# Mutating a minibinder against a Burkholderia surface-adhesin E family protein

The target was a surface-adhesin E family protein from the Burkholderia cepacia complex, possibly a single domain of it. The site comprised a stretch of beta strand, a neighboring helix and the loops around them.

Target sequence: MKKKKILLGIAFLLCANAHASDWKHLGNGPNNEMMWVDDSSIRFSGGHAKAWFLENYTSPKPVAATYPQKFVSSMKQLDLFDCDQGTLGIAQSIQTSYANGEGEVVLSSSLPPSAVQYEDVVPDSMGEAMLAYVCARRPSAPLKPKKSGAPAM

Starting minibinder, 73 residues: MSKFKLSKEFVKELVKEVKEVGIEEIVKLGKNARMMVSSYLSMALDEMEEEGGYPEEDYEYLKKAYEKIKKKM

This is the structural model for those sequences.
């Protein structure tokens, strides 16, 4: 915990957990789409993790099989991670007409965890960055000392 | 293959994390963890080279970590 954040975090924790999202800018894709992770949504269970992500597109994307044609400008997704194998899969996807997950829900999908297909991450990809960010924060993470006091599994 | 650019905040956090863990501990990681950390370092080094604005010491430290992990792979 950073010194400045520790002071704010103490007051914050005493008021109970916040239900508000804590979006952190993870990076940009090759078309400058912005990727965010909800730091407050990260949960660990066994060797697995999950977290919510938000992708803001630079221009609206058409949604297949919609008549008349519908477009989406952002997507929220719940990803599941196997930190030991270095794999991830998408459990939920919510695509919306405006940026930041706002506007009309144009397309959504959800899978039970047992149906999620875990795949290896592509080097230098968004998936690699997502996996690295989330798995670096698990209690036994190779890059980060264990800590307590934050919401966790 | 399309390249994802890490944010400056993310790169700074990675530098801090690698320094806290230490290169000697990172090279002792299991194979899957070494691959993950290697990719992470590669993305961060690319960002540091492209954008600049990072202390040369931090760049050299991450590069040293990357090279040592690659030798173990």
């Amino acid at each position: 915990m950073k010194k400045k954040k520790i002071l704010l975090g103490i007051a914050f924790l005493l008021c109970a957990n916040a239900h508000a999202s804590d979006w952190k800018h993870l990076g940009n894709g090759p078309n400058n789409e912005m990727m965010w992770v909800d730091d407050s949504s990260i949960r660990f269970s066994g060797g697995h993790a999950k977290a919510w992500f938000l992708e803001n597109y630079t221009s609206p994307k058409p949604v297949a099989a919609t008549y008349p044609q519908k477009f989406v400008s952002s997507m929220k997704q719940l990803d599941l991670f196997d930190c030991d194998q270095g794999t991830l899969g998408i459990a939920q996807s919510i695509q919306t007409s405006y940026a930041n997950g706002e506007g009309e829900v144009v397309l959504s999908s959800s899978l039970p965890p047992s149906a999620v297909q875990y795949e290896d991450v592509v080097p230098d990809s968004m998936g690699e960055a997502m996996l690295a960010y989330v798995c670096a924060r698990r209690p036994s993470a190779p890059l980060k000392p264990k800590k307590s006091g934050a919401p966790a599994m | 293959m399309s390249k994802f650019k890490l944010s400056k905040e993310f790169v700074k956090e990675l530098v801090k994390e690698v320094k806290e863990v230490g290169i000697e501990e990172i090279v002792k990681l299991g194979k899957n963890a070494r691959m993950m950390v290697s990719s992470y370092l590669s993305m961060a080094l690319d960002e540091m080279e492209e954008e600049g604005g990072y202390p040369e010491e931090d760049y050299e430290y991450l590069k040293k970590a990357y090279e040592k992990i690659k030798k173990k792979m």

Nothing here was measured: the structures were predicted, and each effect on binding was a computational judgment of the modelled interface. Every candidate was made from the incumbent, the best design up to that point. Residues belong to the binder unless labelled as the target's.

## The N-terminal loop and helix 3

Candidate 1 combined K3Y, K5R, S42D and M43D, and predicted affinity fell. It changed two loop lysines and put adjacent negative charges on helix 3. Neither it nor the starting design could be placed reliably on the target, so no contact explained the drop.

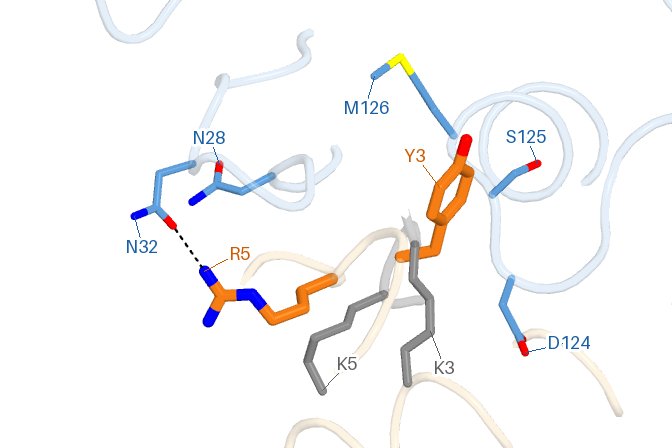
K3Y and K5R with target N28, D124 and M126; close-ups show old side chains in gray, new ones in orange and target residues in blue. The close-ups each come from a single predicted structure, whose polar contacts are dashed; the text counts only contacts that most of the models share.

Candidate 2, M43A alone, was also expected to hurt. Alanine removed most of a flexible hydrophobic side chain from helix 3, but with the binding mode still uncertain, lost packing was only a guess.

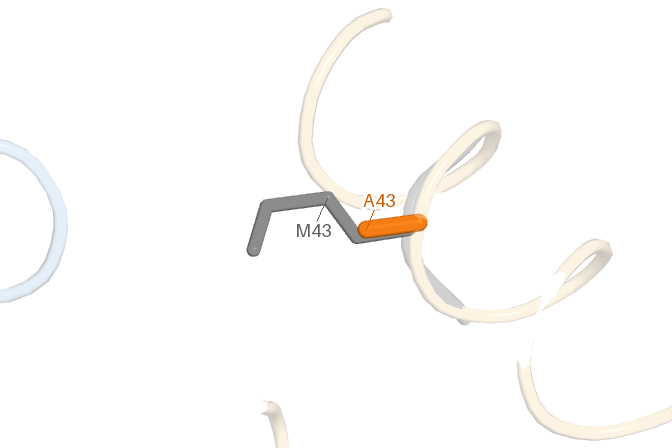
M43A, with the old binder laid onto the new pose and no target residue near enough to draw.

Candidate 3 carried S7T in the loop and M36N, Y40I and M43A in helix 3, which together lowered predicted affinity. All three helix side chains became smaller, but again there was no trustworthy complex to interpret. The starting design remained the incumbent.

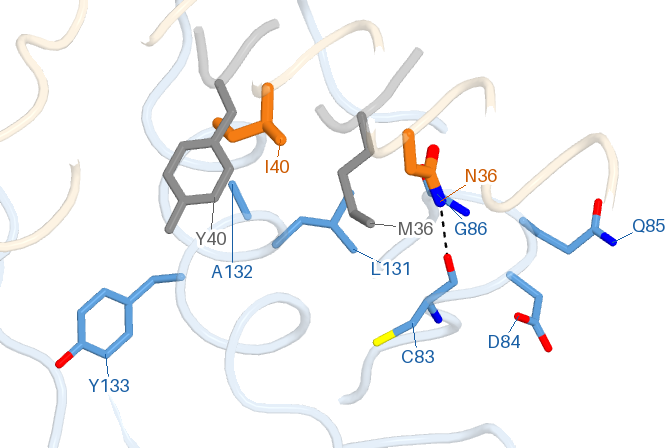
M36N and Y40I with target C83, D84, L131, A132 and Y133.

## Helix 1 and the loop leading into it

Candidate 4 was F10M, and predicted affinity rose sharply. The binder now had a well-defined placement, with M10 of helix 1 against target K24, H25 and L26 on the strand and target Y133 on the helix. Flexible methionine may have fitted this junction better than a rigid phenyl ring. This became the incumbent.

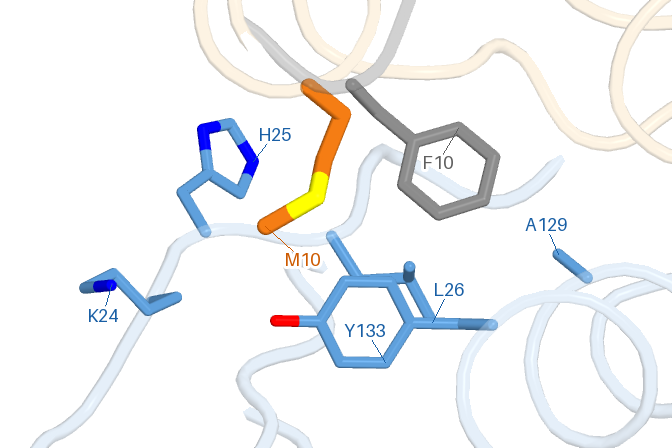
F10M with target K24, H25, L26 and Y133.

Candidate 5, S2G, left predicted affinity about level and was not kept. Near the start of the chain, serine had only grazed target P30 and D124, and glycine still grazed the proline, so there was apparently little to lose.

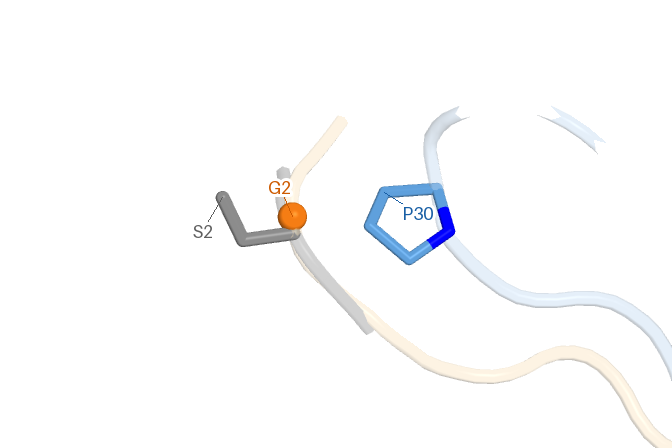
S2G with target P30.

Candidate 6 paired L6A with V18Y and was expected to hurt badly. Loop residue L6 had brushed target L26, G27 and A129, while V18 in helix 1 had brushed target L143. The variant lost its defined placement, which such light contacts did not explain. Disturbed packing within the binder was one possibility.

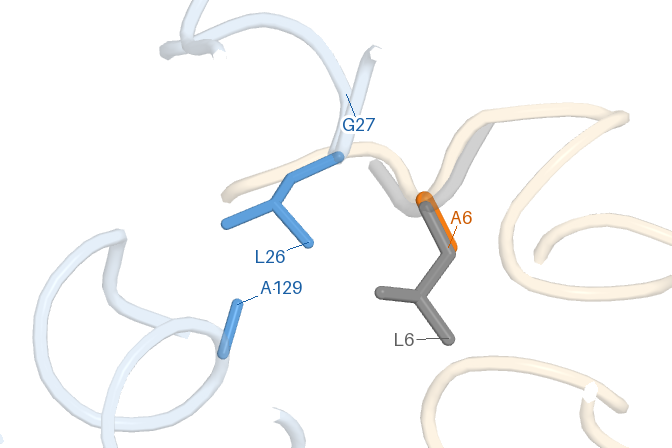
L6A with target L26, G27 and A129.

With S7V, candidate 7, predicted affinity fell steeply. S7 had rested against target H25 and hydrogen-bonded to its backbone, while also making a main-chain hydrogen bond with target L26. The valine variant could not be positioned reliably, suggesting that the serine hydroxyl helped hold the loop along the strand.

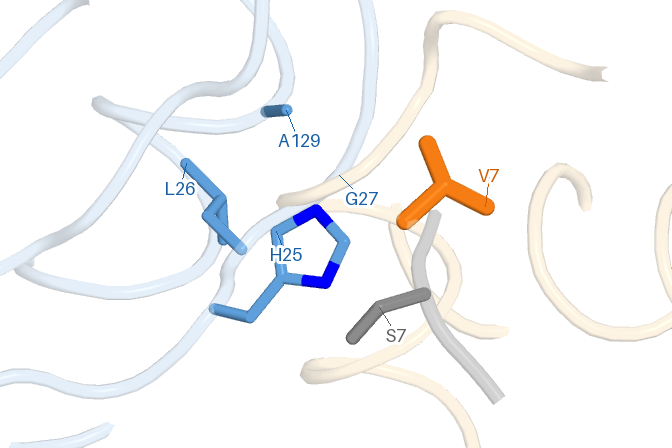
S7V laid onto the earlier pose, with target H25, L26 and G27.

## The face formed by the loop and helices 1 and 3

Candidate 8 brought F4L, M10D, M36Q and Y40L, with a large fall in predicted affinity. F4 had nestled between the target's strand and helix, M36 had met target L131 and C135, and Y40 had met target A132 and Y133. The placement became uncertain. Putting a charge into M10's largely hydrophobic surroundings was a plausible cost, but no mutation was isolated.

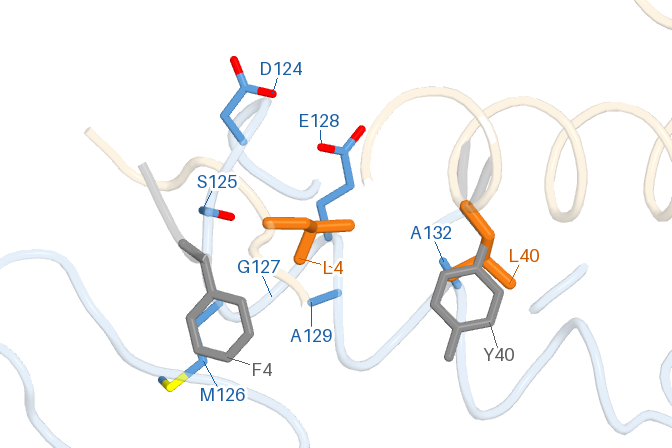
F4L and Y40L laid onto the earlier pose, with target S125, M126, A129 and A132.

Candidate 9, K3W with M43R, was expected to hurt severely. K3 had lain against target D124, and M43 against target E128 and A129; afterward, no dependable binding mode remained. Arginine might seem a good partner for that glutamate, but it may have suited the close packing poorly. The bulky tryptophan could equally have been responsible.

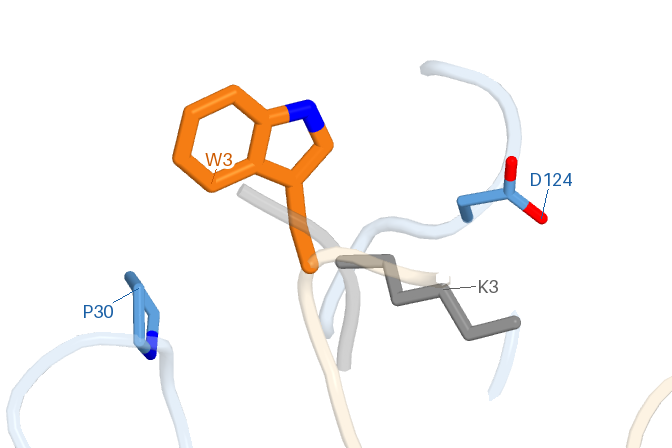
K3W with target P30 and D124.

Candidate 10 introduced E13Y and N32Q, and predicted affinity hardly moved. In helix 1, position 13 traded a salt bridge with target R137 for packing against target Y133 and R137. In helix 3, N32 had hydrogen-bonded to target D84, and the longer glutamine lay against that residue and bonded to its backbone. These looked like even exchanges, and neither was kept.

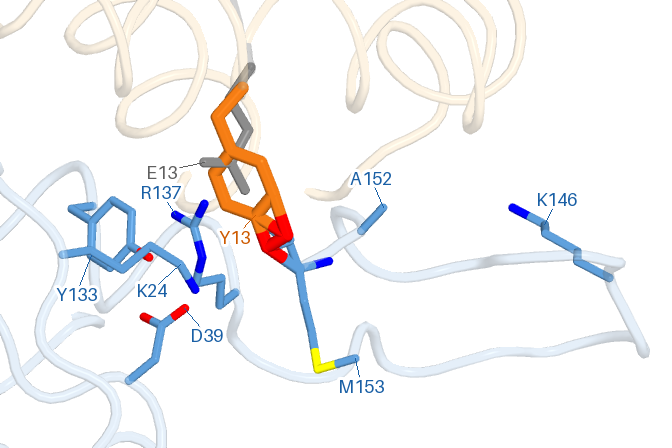
E13Y with target K24, Y133 and R137.

Candidate 11 combined G30P and Y40L, and predicted affinity climbed substantially. L40 covered target A132 and Y133, as tyrosine had, while M36 gained contacts with target A132 and A136. The new proline just reached target S140, whereas glycine had made no lasting contact. It may have stiffened the loop before helix 3, or the smaller leucine may have let that helix settle closer. Both mutations joined F10M in the incumbent.

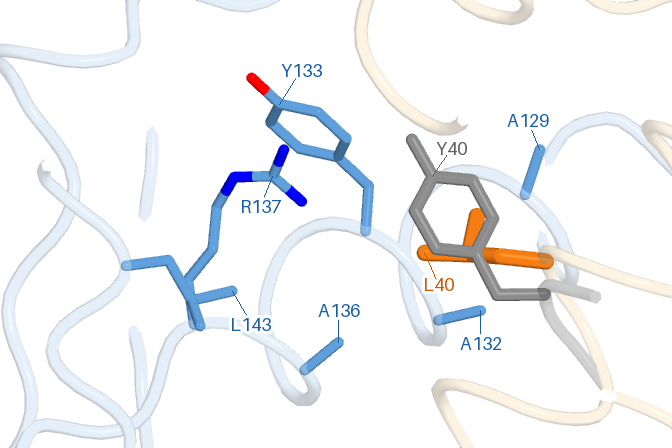
Y40L with target A129, A132, Y133 and A136.

Candidate 12, F4H, sent predicted affinity far down. F4 had been surrounded by target L26, G27, N28, G29, M35, S125, M126 and A129, with a main-chain hydrogen bond to target D124. With histidine, the complex was no longer well defined. A smaller, polar ring probably made a poor substitute, since burying its nitrogens without hydrogen-bond partners is costly.

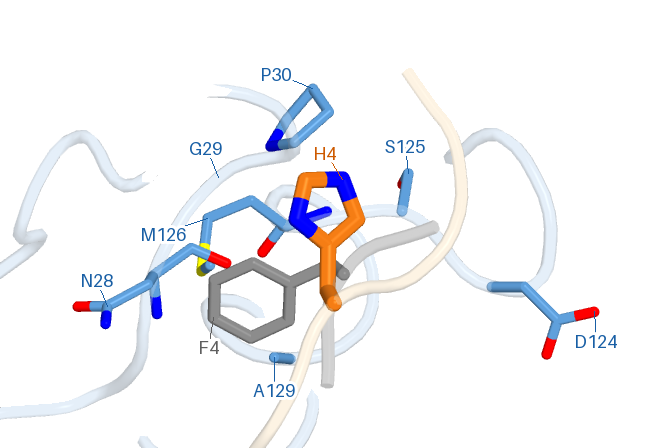
F4H with target N28, G29, S125, M126 and A129.

Candidate 13 carried M10I, M36A, L40M and E60K, for no clear change in predicted affinity. I10 and M40 kept their predecessors' partners, suggesting some freedom among aliphatic side chains. A36 lost target L131 but retained target A132, C135 and A136. Position 60 in helix 4 stayed off the interface, and E13 gained a salt bridge with target R137. The incumbent stood.

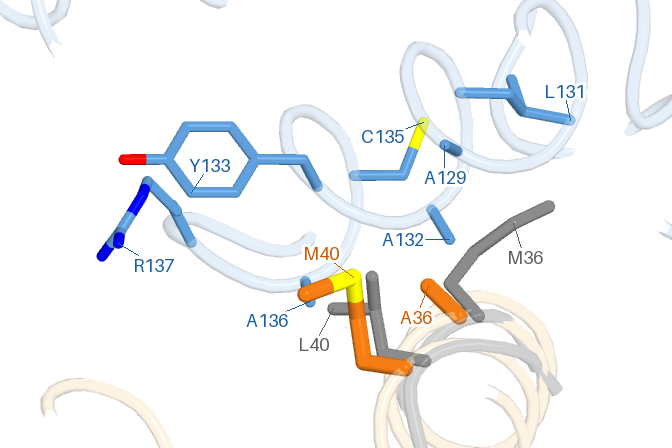
M36A and L40M with target L131, A132, Y133, C135 and A136.

Candidate 14 made F4A, E17V, E20L and L40Q, and predicted affinity dropped heavily. It removed the F4 ring and the E17 charge that had paired with target R137, and made position 40 polar; E20 had lacked a steady partner. No reliable placement survived. Losing the ring was a likely contributor given F4H, though the effects could not be separated.

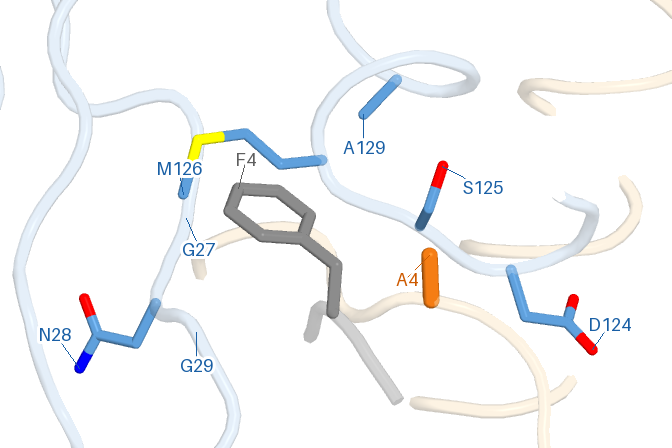
F4A laid onto the earlier pose, with target G27, N28, M126 and A129.

## The start of helix 3 and the interface rim

Candidate 15 combined L29Q, N32S, A33V and M36A and was expected to help. S32 exchanged the hydrogen bond to target D84 for one to target R138 and touched target C83. V33 reached target R138, where alanine had made no steady contact. A36 gave up target L131, V37 gained target A136, and loop position 29 remained marginal. Shifting bulk from position 36 to 33 may have seated the helix better, although M36A had brought no gain in its earlier combination. All four entered the incumbent.

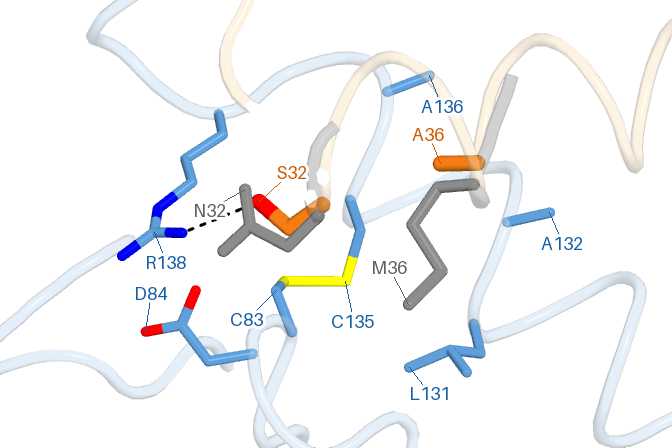
M36A and N32S with target C83, D84, C135, A136 and R138.

Candidate 16, K3S, made little difference to predicted affinity and was set aside. Both residues skimmed target N28, G29, P30 and D124, so lysine's charge apparently added little despite the nearby aspartate.

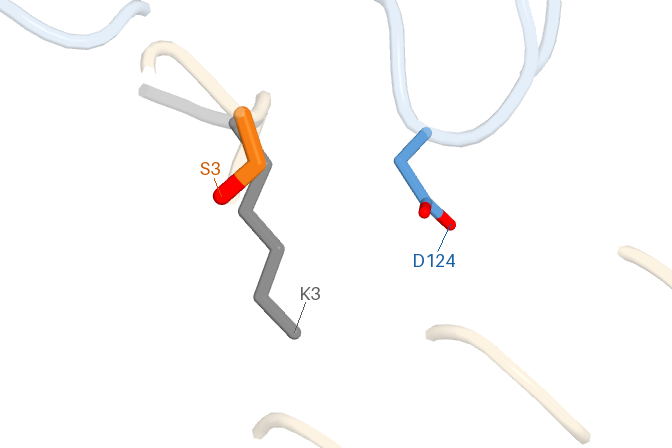
K3S with target D124.

Candidate 17 paired S7T with S39D, and predicted affinity fell. Threonine preserved serine's hydrogen bonds and added contact with target G27. S39 in helix 3 had hydrogen-bonded to target E128, whereas aspartate put a like charge beside it. Repulsion was the likelier cause, though it was not isolated: F4 also lost target G29, while V33 gained target A136.

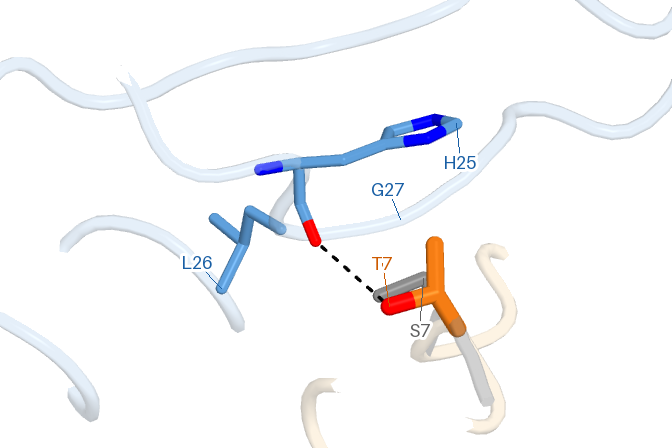
S7T with target H25, L26 and G27.

Candidate 18 put E17K and V21T into helix 1, and predicted affinity held about steady. The salt bridge from E17 to target R137 disappeared, and position 21 had no lasting contact either way. The bridge therefore seemed dispensable, as exposed ion pairs often are. The incumbent was retained.

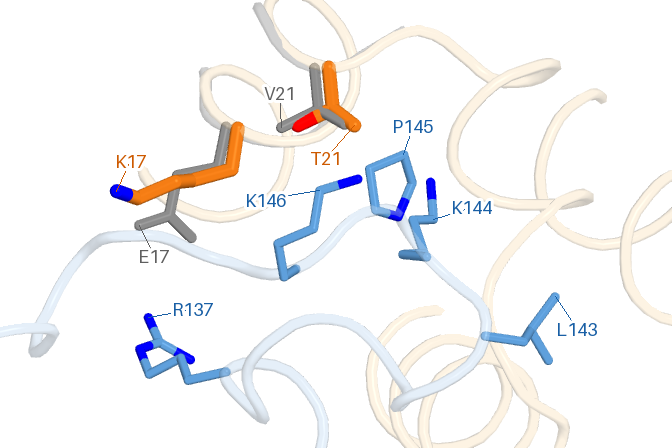
E17K and V21T with target R137, L143 and K144.

Candidate 19, Q29W, was expected neither to help nor to hurt, and was not adopted. Despite its size, tryptophan only grazed target S140, as glutamine had. Nearby, V33 gained target A136 while S32 lost target C83.

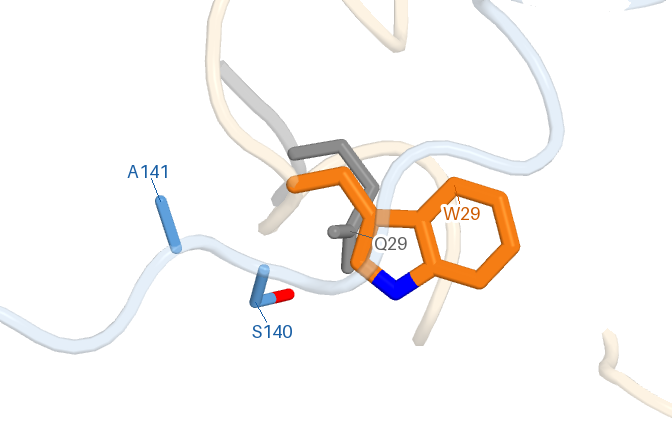
Q29W with target S140 and A141.

## What this interface favored

The best design was candidate 15, with predicted affinity far above the start and a confidently modelled interface. It carried F10M, L29Q, G30P, N32S, A33V, M36A and Y40L.

Final sequence: MSKFKLSKEMVKELVKEVKEVGIEEIVKQPKSVRMAVSSLLSMALDEMEEEGGYPEEDYEYLKKAYEKIKKKM

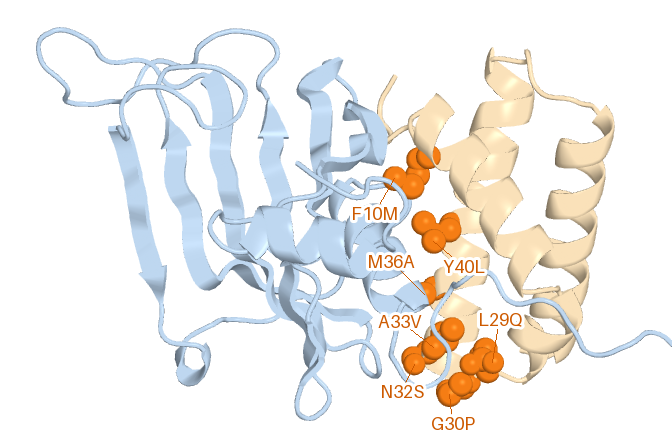
The final complex, with the target in pale blue, the binder in pale orange and side chains that differ from the start as orange spheres.

Along the target's strand, the predictions favored a loop held by main-chain hydrogen bonds, from K5 to target N28 and from S7 to target L26. They favored phenylalanine at position 4 and a small hydroxyl side chain at 7. Position 10, against target L26 and Y133, did best with an aliphatic residue: methionine, or isoleucine in one combination.

Along the target's helix, they favored a nonpolar face of V33, A36, V37, L40 and M43, preceded by proline at 30. Small, neutral hydrogen-bonding residues flanked it, with S32 meeting target R138 and S39 meeting target E128.

The predictions argued against a polar ring at position 4, loss of the hydroxyl at 7, phenylalanine at 10 and, less certainly, truncation at 43 or a negative charge at 39. The changes tried at positions 2 and 29, serine at 3 and lysine at 17 offered little either way.